Engineer: The target is a HAD family hydrolase from Nocardia: MKLLVWEVDNALWDGVVCDSTAGALRPEAARSLRILAERGVMHAVASRGEWGWTVDQLRRHGLAERFAVVEAGWGRKSAAIGRIAQTLGVNLEQVGYLDAEPLERSEVAHALPQVRCYAARHVDVLAALQEFRAPVGDVPPPTSPMGFSHIHAR

The starting minibinder is: SEEERKEAATELLKKGVMKYIKEFIKQGKYDTAKRLANYAMEHYRKYMPNGEEKAEEFKKEAEEFASQ

Predicted complex (target, then binder):
Amino acid sequence: MKLLVWEVDNALWDGVVCDSTAGALRPEAARSLRILAERGVMHAVASRGEWGWTVDQLRRHGLAERFAVVEAGWGRKSAAIGRIAQTLGVNLEQVGYLDAEPLERSEVAHALPQVRCYAARHVDVLAALQEFRAPVGDVPPPTSPMGFSHIHAR
Amino acid sequence: SEEERKEAATELLKKGVMKYIKEFIKQGKYDTAKRLANYAMEHYRKYMPNGEEKAEEFKKEAEEFASQ
Repeated sequence: MKLLVWEVDNALWDGVVCDSTAGALRPEAARSLRILAERGVMHAVASRGEWGWTVDQLRRHGLAERFAVVEAGWGRKSAAIGRIAQTLGVNLEQVGYLDAEPLERSEVAHALPQVRCYAARHVDVLAALQEFRAPVGDVPPPTSPMGFSHIHAR
Repeated sequence: SEEERKEAATELLKKGVMKYIKEFIKQGKYDTAKRLANYAMEHYRKYMPNGEEKAEEFKKEAEEFASQ
């Protein structure tokens, strides 16, 4: 996978962003996001919340710099994912989508059958899946030059 | 204020997106870098109080890096 697109409500944090109140960060989601970013997986958001509050919630959890694209709105998730993939130059078969809502995952799976959908309750195992273990050869993560580095902590 | 927090958050998002753009440029993916920059600027114009000014600053930084 070269790109993981997130619905963030009840996936990255508990609850739905609706104002300036921060939801509790899910530690397993934050850990998986970091691990996948270190492997060169790009991250984007496709959410239904208000854009500014969504970005502020990401900032409050120290994650605003991790995402290449943040889309928020009431359109179809498949349309948002298609735009994100086109913008980032990623083929749909290399796109994952994480969402807590089974109806949202079902809509994406039907409209974009090449996209792999993941239930948010399984976020902690994404890094162990074969599709996420291979290095991304085209684009390193923007926060570090992650080709694989053998720099071990002493 | 609420608007000041959203603006601060947007500035951090811009820093992250600029790093992605610079990596695409380093890899010779100029069309991708341009698409991402245009996409980002449209969002800044739409959602930021000084959106046009912020979009122009962002564009200049990307162009200066690309010319190196």

Analyst: All structures and binding effects here are computed predictions that experiments would have to confirm.

Engineer: What happens with K19->Y in the binder's first helix and L36->Y in its second?

Analyst: Predicted binding is much weaker. Position 19 goes from grazing target E65 to lying against target P140 through P142. Y36 keeps leucine's contacts with target T87 and L88 and adds a hydrogen bond to the target's A68 backbone. But binder L13, V17 and Y20 each lose a nonpolar contact, so the added bulk may disturb the fit. The starting design remains the parent.

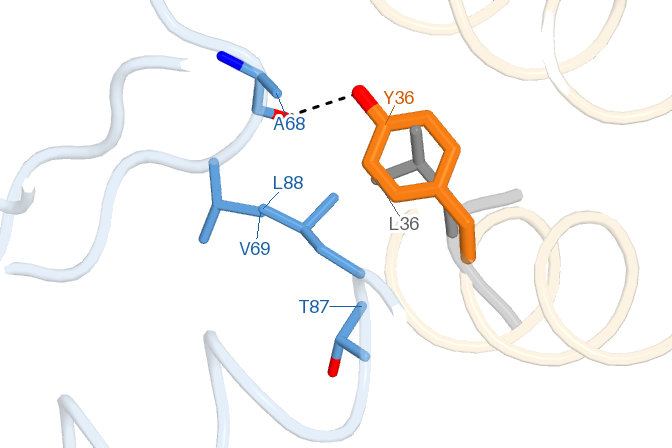
L36->Y beside target A68, V69, T87 and L88, with the old side chain gray, the new one orange and target residues blue. Dashes in these pictures mark polar contacts in a single prediction; only those that persist from model to model count as bonds in the text.

Engineer: And A9->S with V17->I, both in helix 1?

Analyst: This mutant ranks far lower. Serine keeps alanine's place against target V55, D56 and R59, adding hydrogen bonds to the charged pair. I17 only brushes target A68, where valine rested, and binder Y20 loses target M42. Larger side chains may fit poorly along this face, despite the new hydrogen bonds.

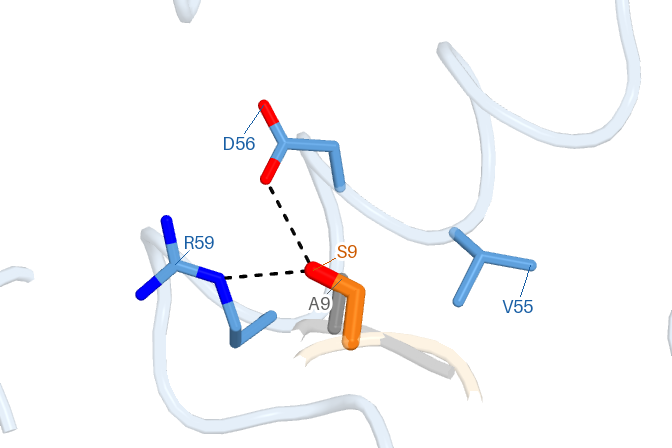
A9->S with target V55, D56 and R59.

Engineer: How about F24->I in helix 1 and Y47->L in helix 2?

Analyst: The pair ranks far lower, and the mutant cannot be placed reliably on the target. In the parent, F24 meets target M42 and L88, while Y47 lies against target W51. Removing both rings may cost too much packing, though there are no dependable new contacts to check.

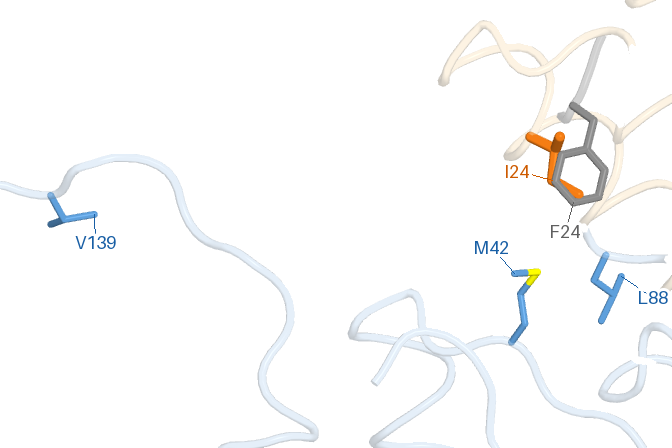
F24->I with target M42, L88 and V139.

Engineer: What about E2->I and F24->M in helix 1?

Analyst: Predicted affinity decreases. Isoleucine touches target W53 as glutamate did, while M24 loses target M42 and scarcely reaches L88. Either the lost packing or the lost charge at position 2 could contribute.

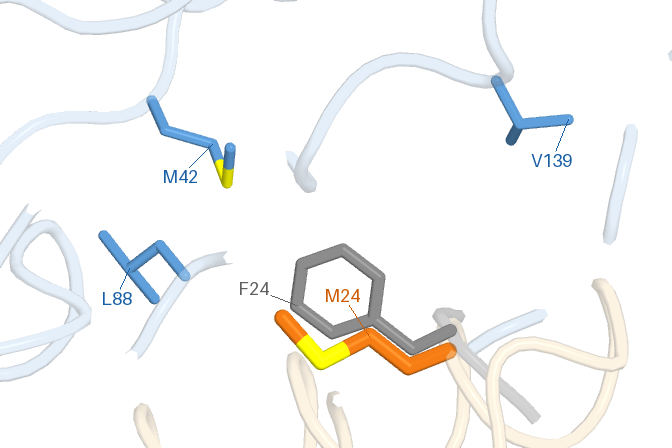
F24->M near target M42, L88 and V139.

Engineer: Suppose helix 1 takes A9->G and L13->H.

Analyst: That is predicted to strengthen binding, and the mutant becomes the parent. Glycine only skims target V55, D56 and R59, where alanine nestled. H13 keeps leucine's contacts with target W51 and V70, trades V55 for V69, and hydrogen-bonds to the target's F67 backbone. Histidine plausibly suits a spot where nonpolar side chains border exposed backbone. Glycine may let the helix settle closer, as binder L12 now reaches target A64, but the two effects cannot be separated.

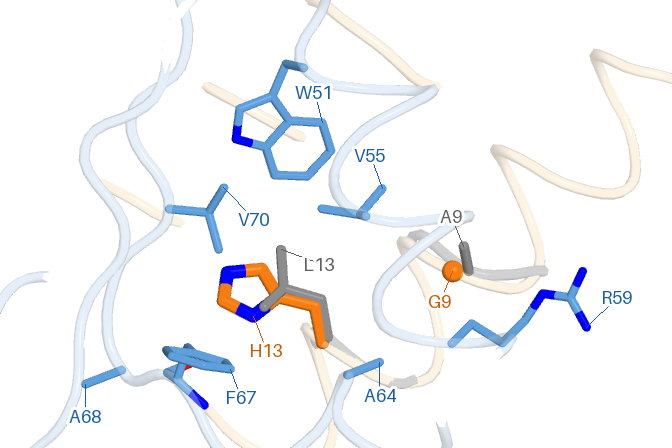
L13->H and A9->G with target W51, V55, R59, F67 and V70.

Engineer: What do V17->T and E23->D do in that helix?

Analyst: Predicted binding is essentially unchanged, so the parent stays. Valine only grazed target F67 and A68, whereas the similarly sized threonine hydrogen-bonds to the A68 backbone. D23 gives up a faint contact with target F148, and binder L12 loses target A64. The gains and losses may cancel.

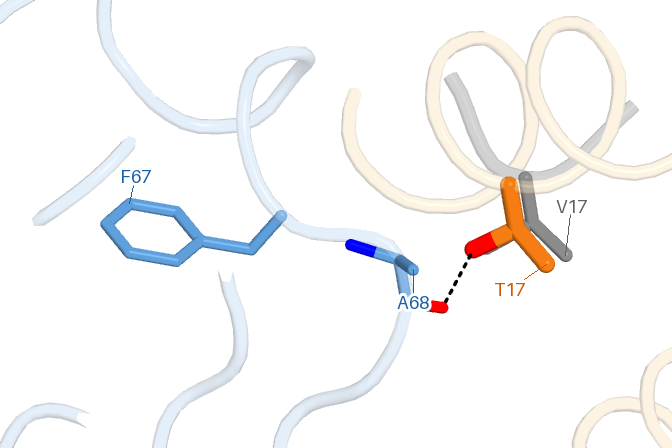
V17->T beside target F67 and A68.

Engineer: And restoring leucine with H13->L, alongside Q27->M in helix 1?

Analyst: The mutant ranks lower. Leucine regains target V55 but loses V69 and cannot form the hydrogen bond to the F67 backbone. M27 merely brushes target P142, where glutamine had no lasting contact. This suggests histidine's polar ring matters, although position 27 changes too.

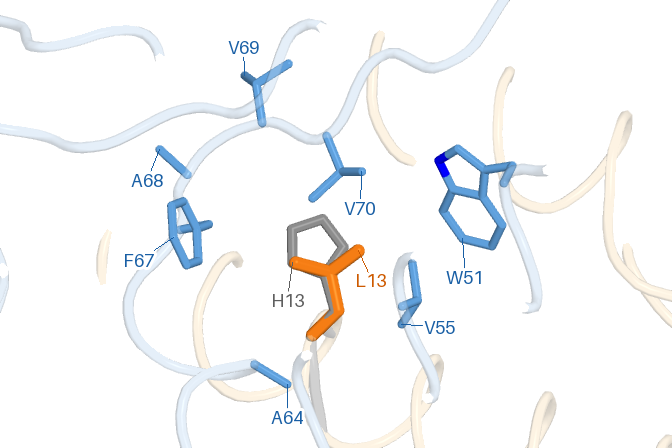
H13->L with target W51, V55, F67, V69 and V70.

Engineer: How do K6->H and Y20->L fare in helix 1?

Analyst: They are predicted to weaken binding. H6 stays against target G52 and W53 but loses lysine's salt bridge to E50. L20 still touches target M42 and A68, yet lacks the hydroxyl that tyrosine offers the R66 backbone. Either polar loss could matter.

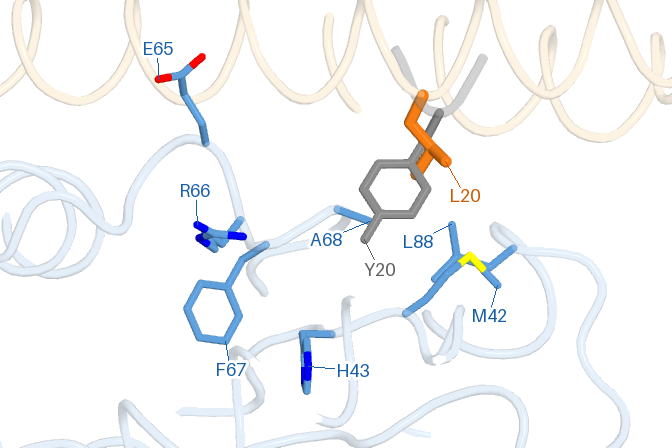
Y20->L with target M42, R66 and A68.

Engineer: What about H13->Q with R35->E in helix 2?

Analyst: Predicted affinity drops. Glutamine touches target W51 and V55 but loses V69, V70 and the F67 backbone bond, so polarity alone seems not to replace histidine. E35 still meets target T87, but cannot donate arginine's hydrogen bonds to the Q86 and T87 backbone.

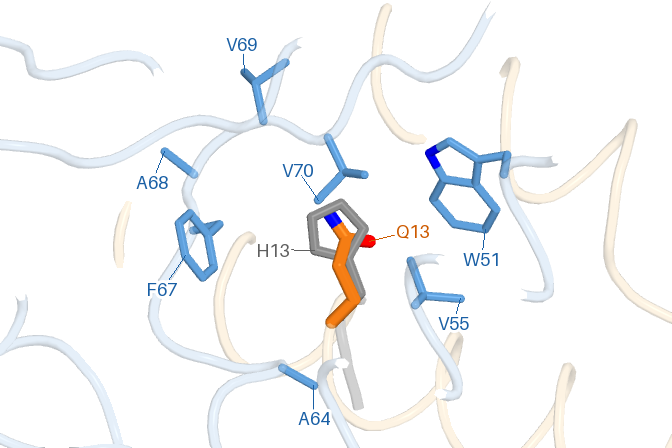
H13->Q with target W51, V55, F67, V69 and V70.

Engineer: And F24->L with Y47->V?

Analyst: Predicted binding is weaker. L24 loses phenylalanine's contact with target L88, while V47 still touches target W51, presumably less broadly than a ring can. Binder H13 and Y39 also lose their hydrogen bonds to the target backbone, so the cost may spread beyond the substituted positions.

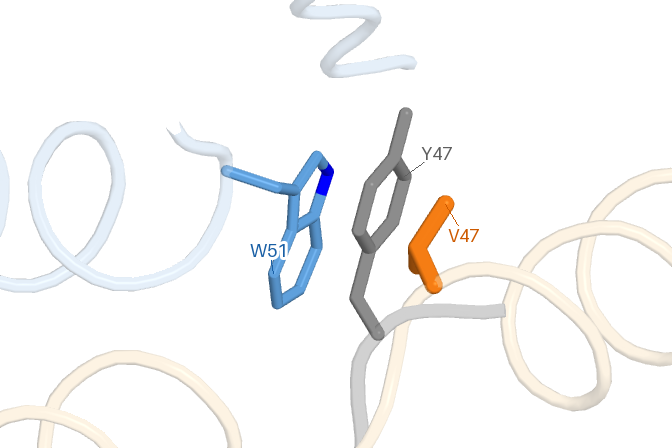
Y47->V beside target W51, with the old binder laid onto the new pose.

Engineer: What does K14->M do with F24->I, both in helix 1?

Analyst: Predicted affinity increases, making this the new parent. K14 had no lasting target contact, but methionine's flexible, nonpolar chain reaches target W51. I24 lets go of target L88, so the ring at 24 appears dispensable here. Binder H13 adds target V55, and Y20 adds target F67 and a bond to the H43 backbone. Extra cover for the tryptophan is a plausible cause, though M14 is not isolated.

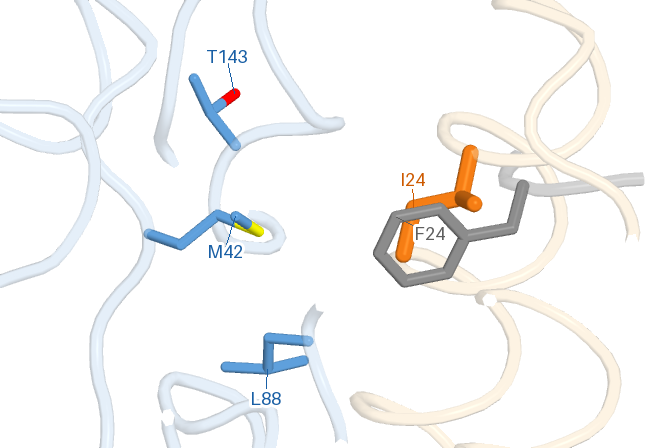
F24->I near target M42, L88 and T143.

Engineer: How about Q27->N in helix 1 and L36->K in helix 2?

Analyst: This mutant ranks far below the parent and has no trustworthy placement on the target. Q27 had no lasting contact, whereas L36 sat against target A68 and L88. Putting a charge into that nonpolar patch is the likelier problem.

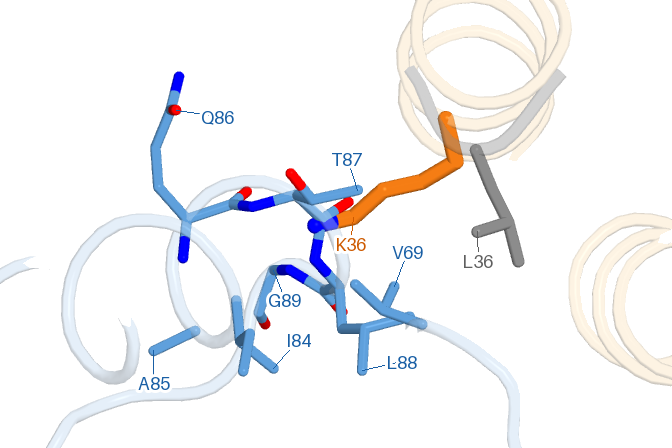
L36->K near target V69, T87 and L88, with the mutant laid onto the parent's pose.

Engineer: And the aromatic substitutions Y20->W and R35->Y?

Analyst: They are predicted to weaken binding greatly. W20 leaves target M42, F67 and A68, along with the H43 and R66 backbone bonds, for A128 and P145. Y35 abandons target Q86 and T87 for H122 and V125. Such different partners suggest that the bulky rings cannot keep the original arrangement.

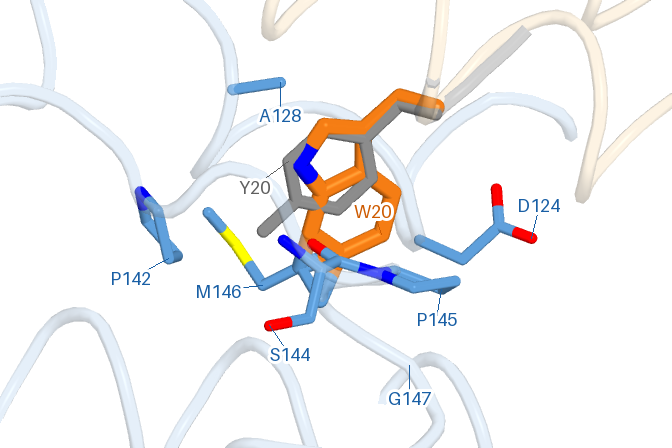
Y20->W near target A128 and P145, with the old binder laid onto the new pose.

Engineer: What happens with K15->P and K19->Q in helix 1?

Analyst: The mutant ranks much lower, and its position on the target is uncertain. Both lysines formed salt bridges with target E65, which neither replacement can do. Proline also lacks the backbone hydrogen a helix needs, so it may distort the binder.

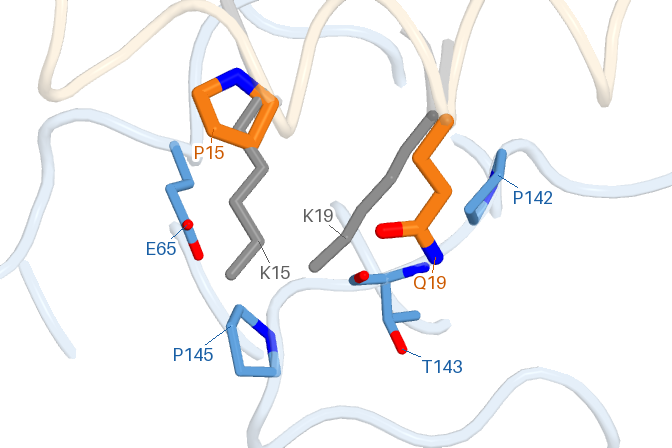
K19->Q and K15->P near target E65, with the mutant laid onto the parent's pose.

Engineer: Suppose that helix carries T10->Y and Y20->I.

Analyst: Predicted affinity decreases sharply. Y10 extends threonine's contact with target W51 to G52 and V55, while binder H13 loses V55, perhaps through crowding. I20 keeps only target A68, giving up M42, F67 and the backbone bonds. As with leucine, an aliphatic chain seems a poor substitute for this tyrosine.

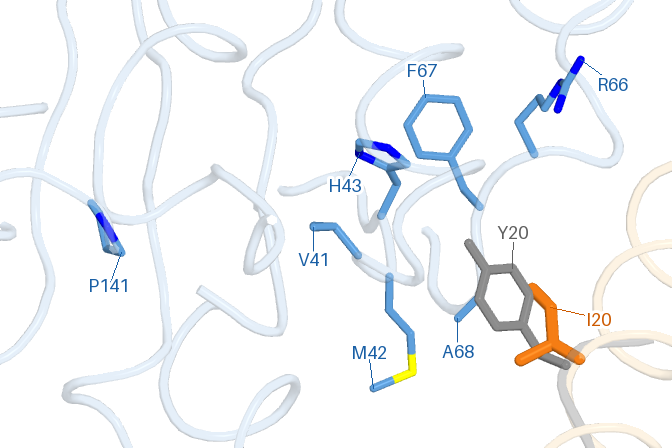
Y20->I with target M42, H43, R66, F67 and A68.

Engineer: And K6->E with R35->T?

Analyst: Binding is predicted to be weaker. E6 gains a hydrogen bond to target W53, but replaces the salt bridge to target E50 with a like charge nearby. T35 touches target T87 without arginine's backbone bonds, probably because it is too short.

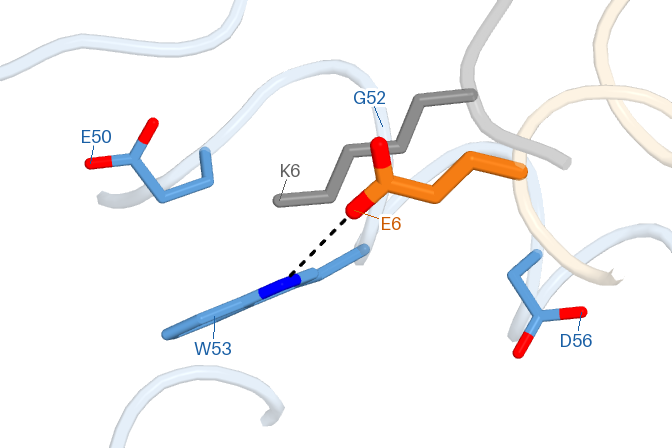
K6->E with target E50, G52 and W53.

Engineer: What about G16->K in helix 1 and K29->V in the binder's loop?

Analyst: Together they rank far lower. Glycine only grazed target E65, while K16 presses against E65 and F67 and bonds to the F67 backbone. V29 removes a like charge near target K2 and skims I151 through A153. Yet the binder shifts, with its L12 losing target E65 and its H13 losing target V55. Position 16 may have too little room for a long side chain.

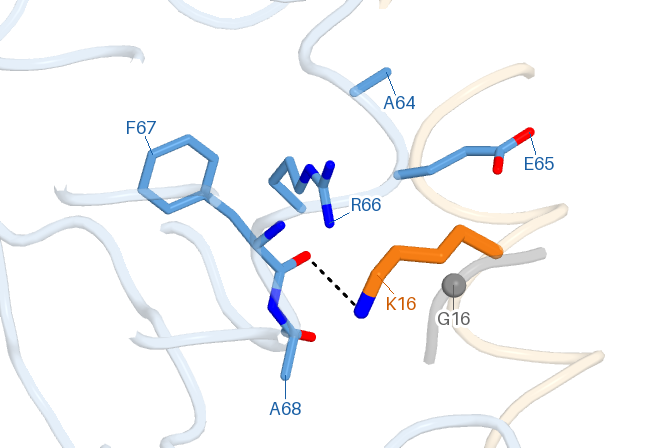
G16->K with target E65, R66 and F67.

Engineer: Which design comes out best overall?

Analyst: The one carrying A9->G, L13->H, K14->M and F24->I. It ranks far higher than the start, with a confidently predicted interface. Its sequence is: SEEERKEAGTELHMKGVMKYIKEIIKQGKYDTAKRLANYAMEHYRKYMPNGEEKAEEFKKEAEEFASQ

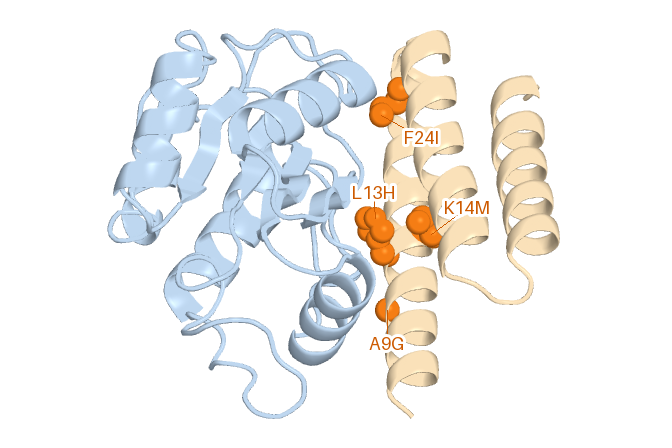
The final complex, with the target pale blue, the binder pale orange and side chains that differ from the start as orange spheres.

Engineer: What does this target want from a binder?

Analyst: The predictions favor nonpolar and aromatic cover for target W51, supplied by binder T10, H13, M14, H43 and Y47. They also favor side chains that combine packing with hydrogen bonds to the target's backbone: binder H13 to F67, Y20 to H43 and R66, R35 to Q86 and T87, and Y39 to V70. Leucine suits binder position 36, against target A68 and L88. Positive charges at binder 5, 6, 15 and 19 complement target D56, E50 and E65, and glycine fits at binder 9 and 16.

Since the substitutions come in pairs, these preferences are inferences. They argue against bulk at binder 16, charge or a large ring at 36, proline within helix 1, and replacing H13, Y20, R35 or K6. A new contact seems to help little when it displaces the existing ones.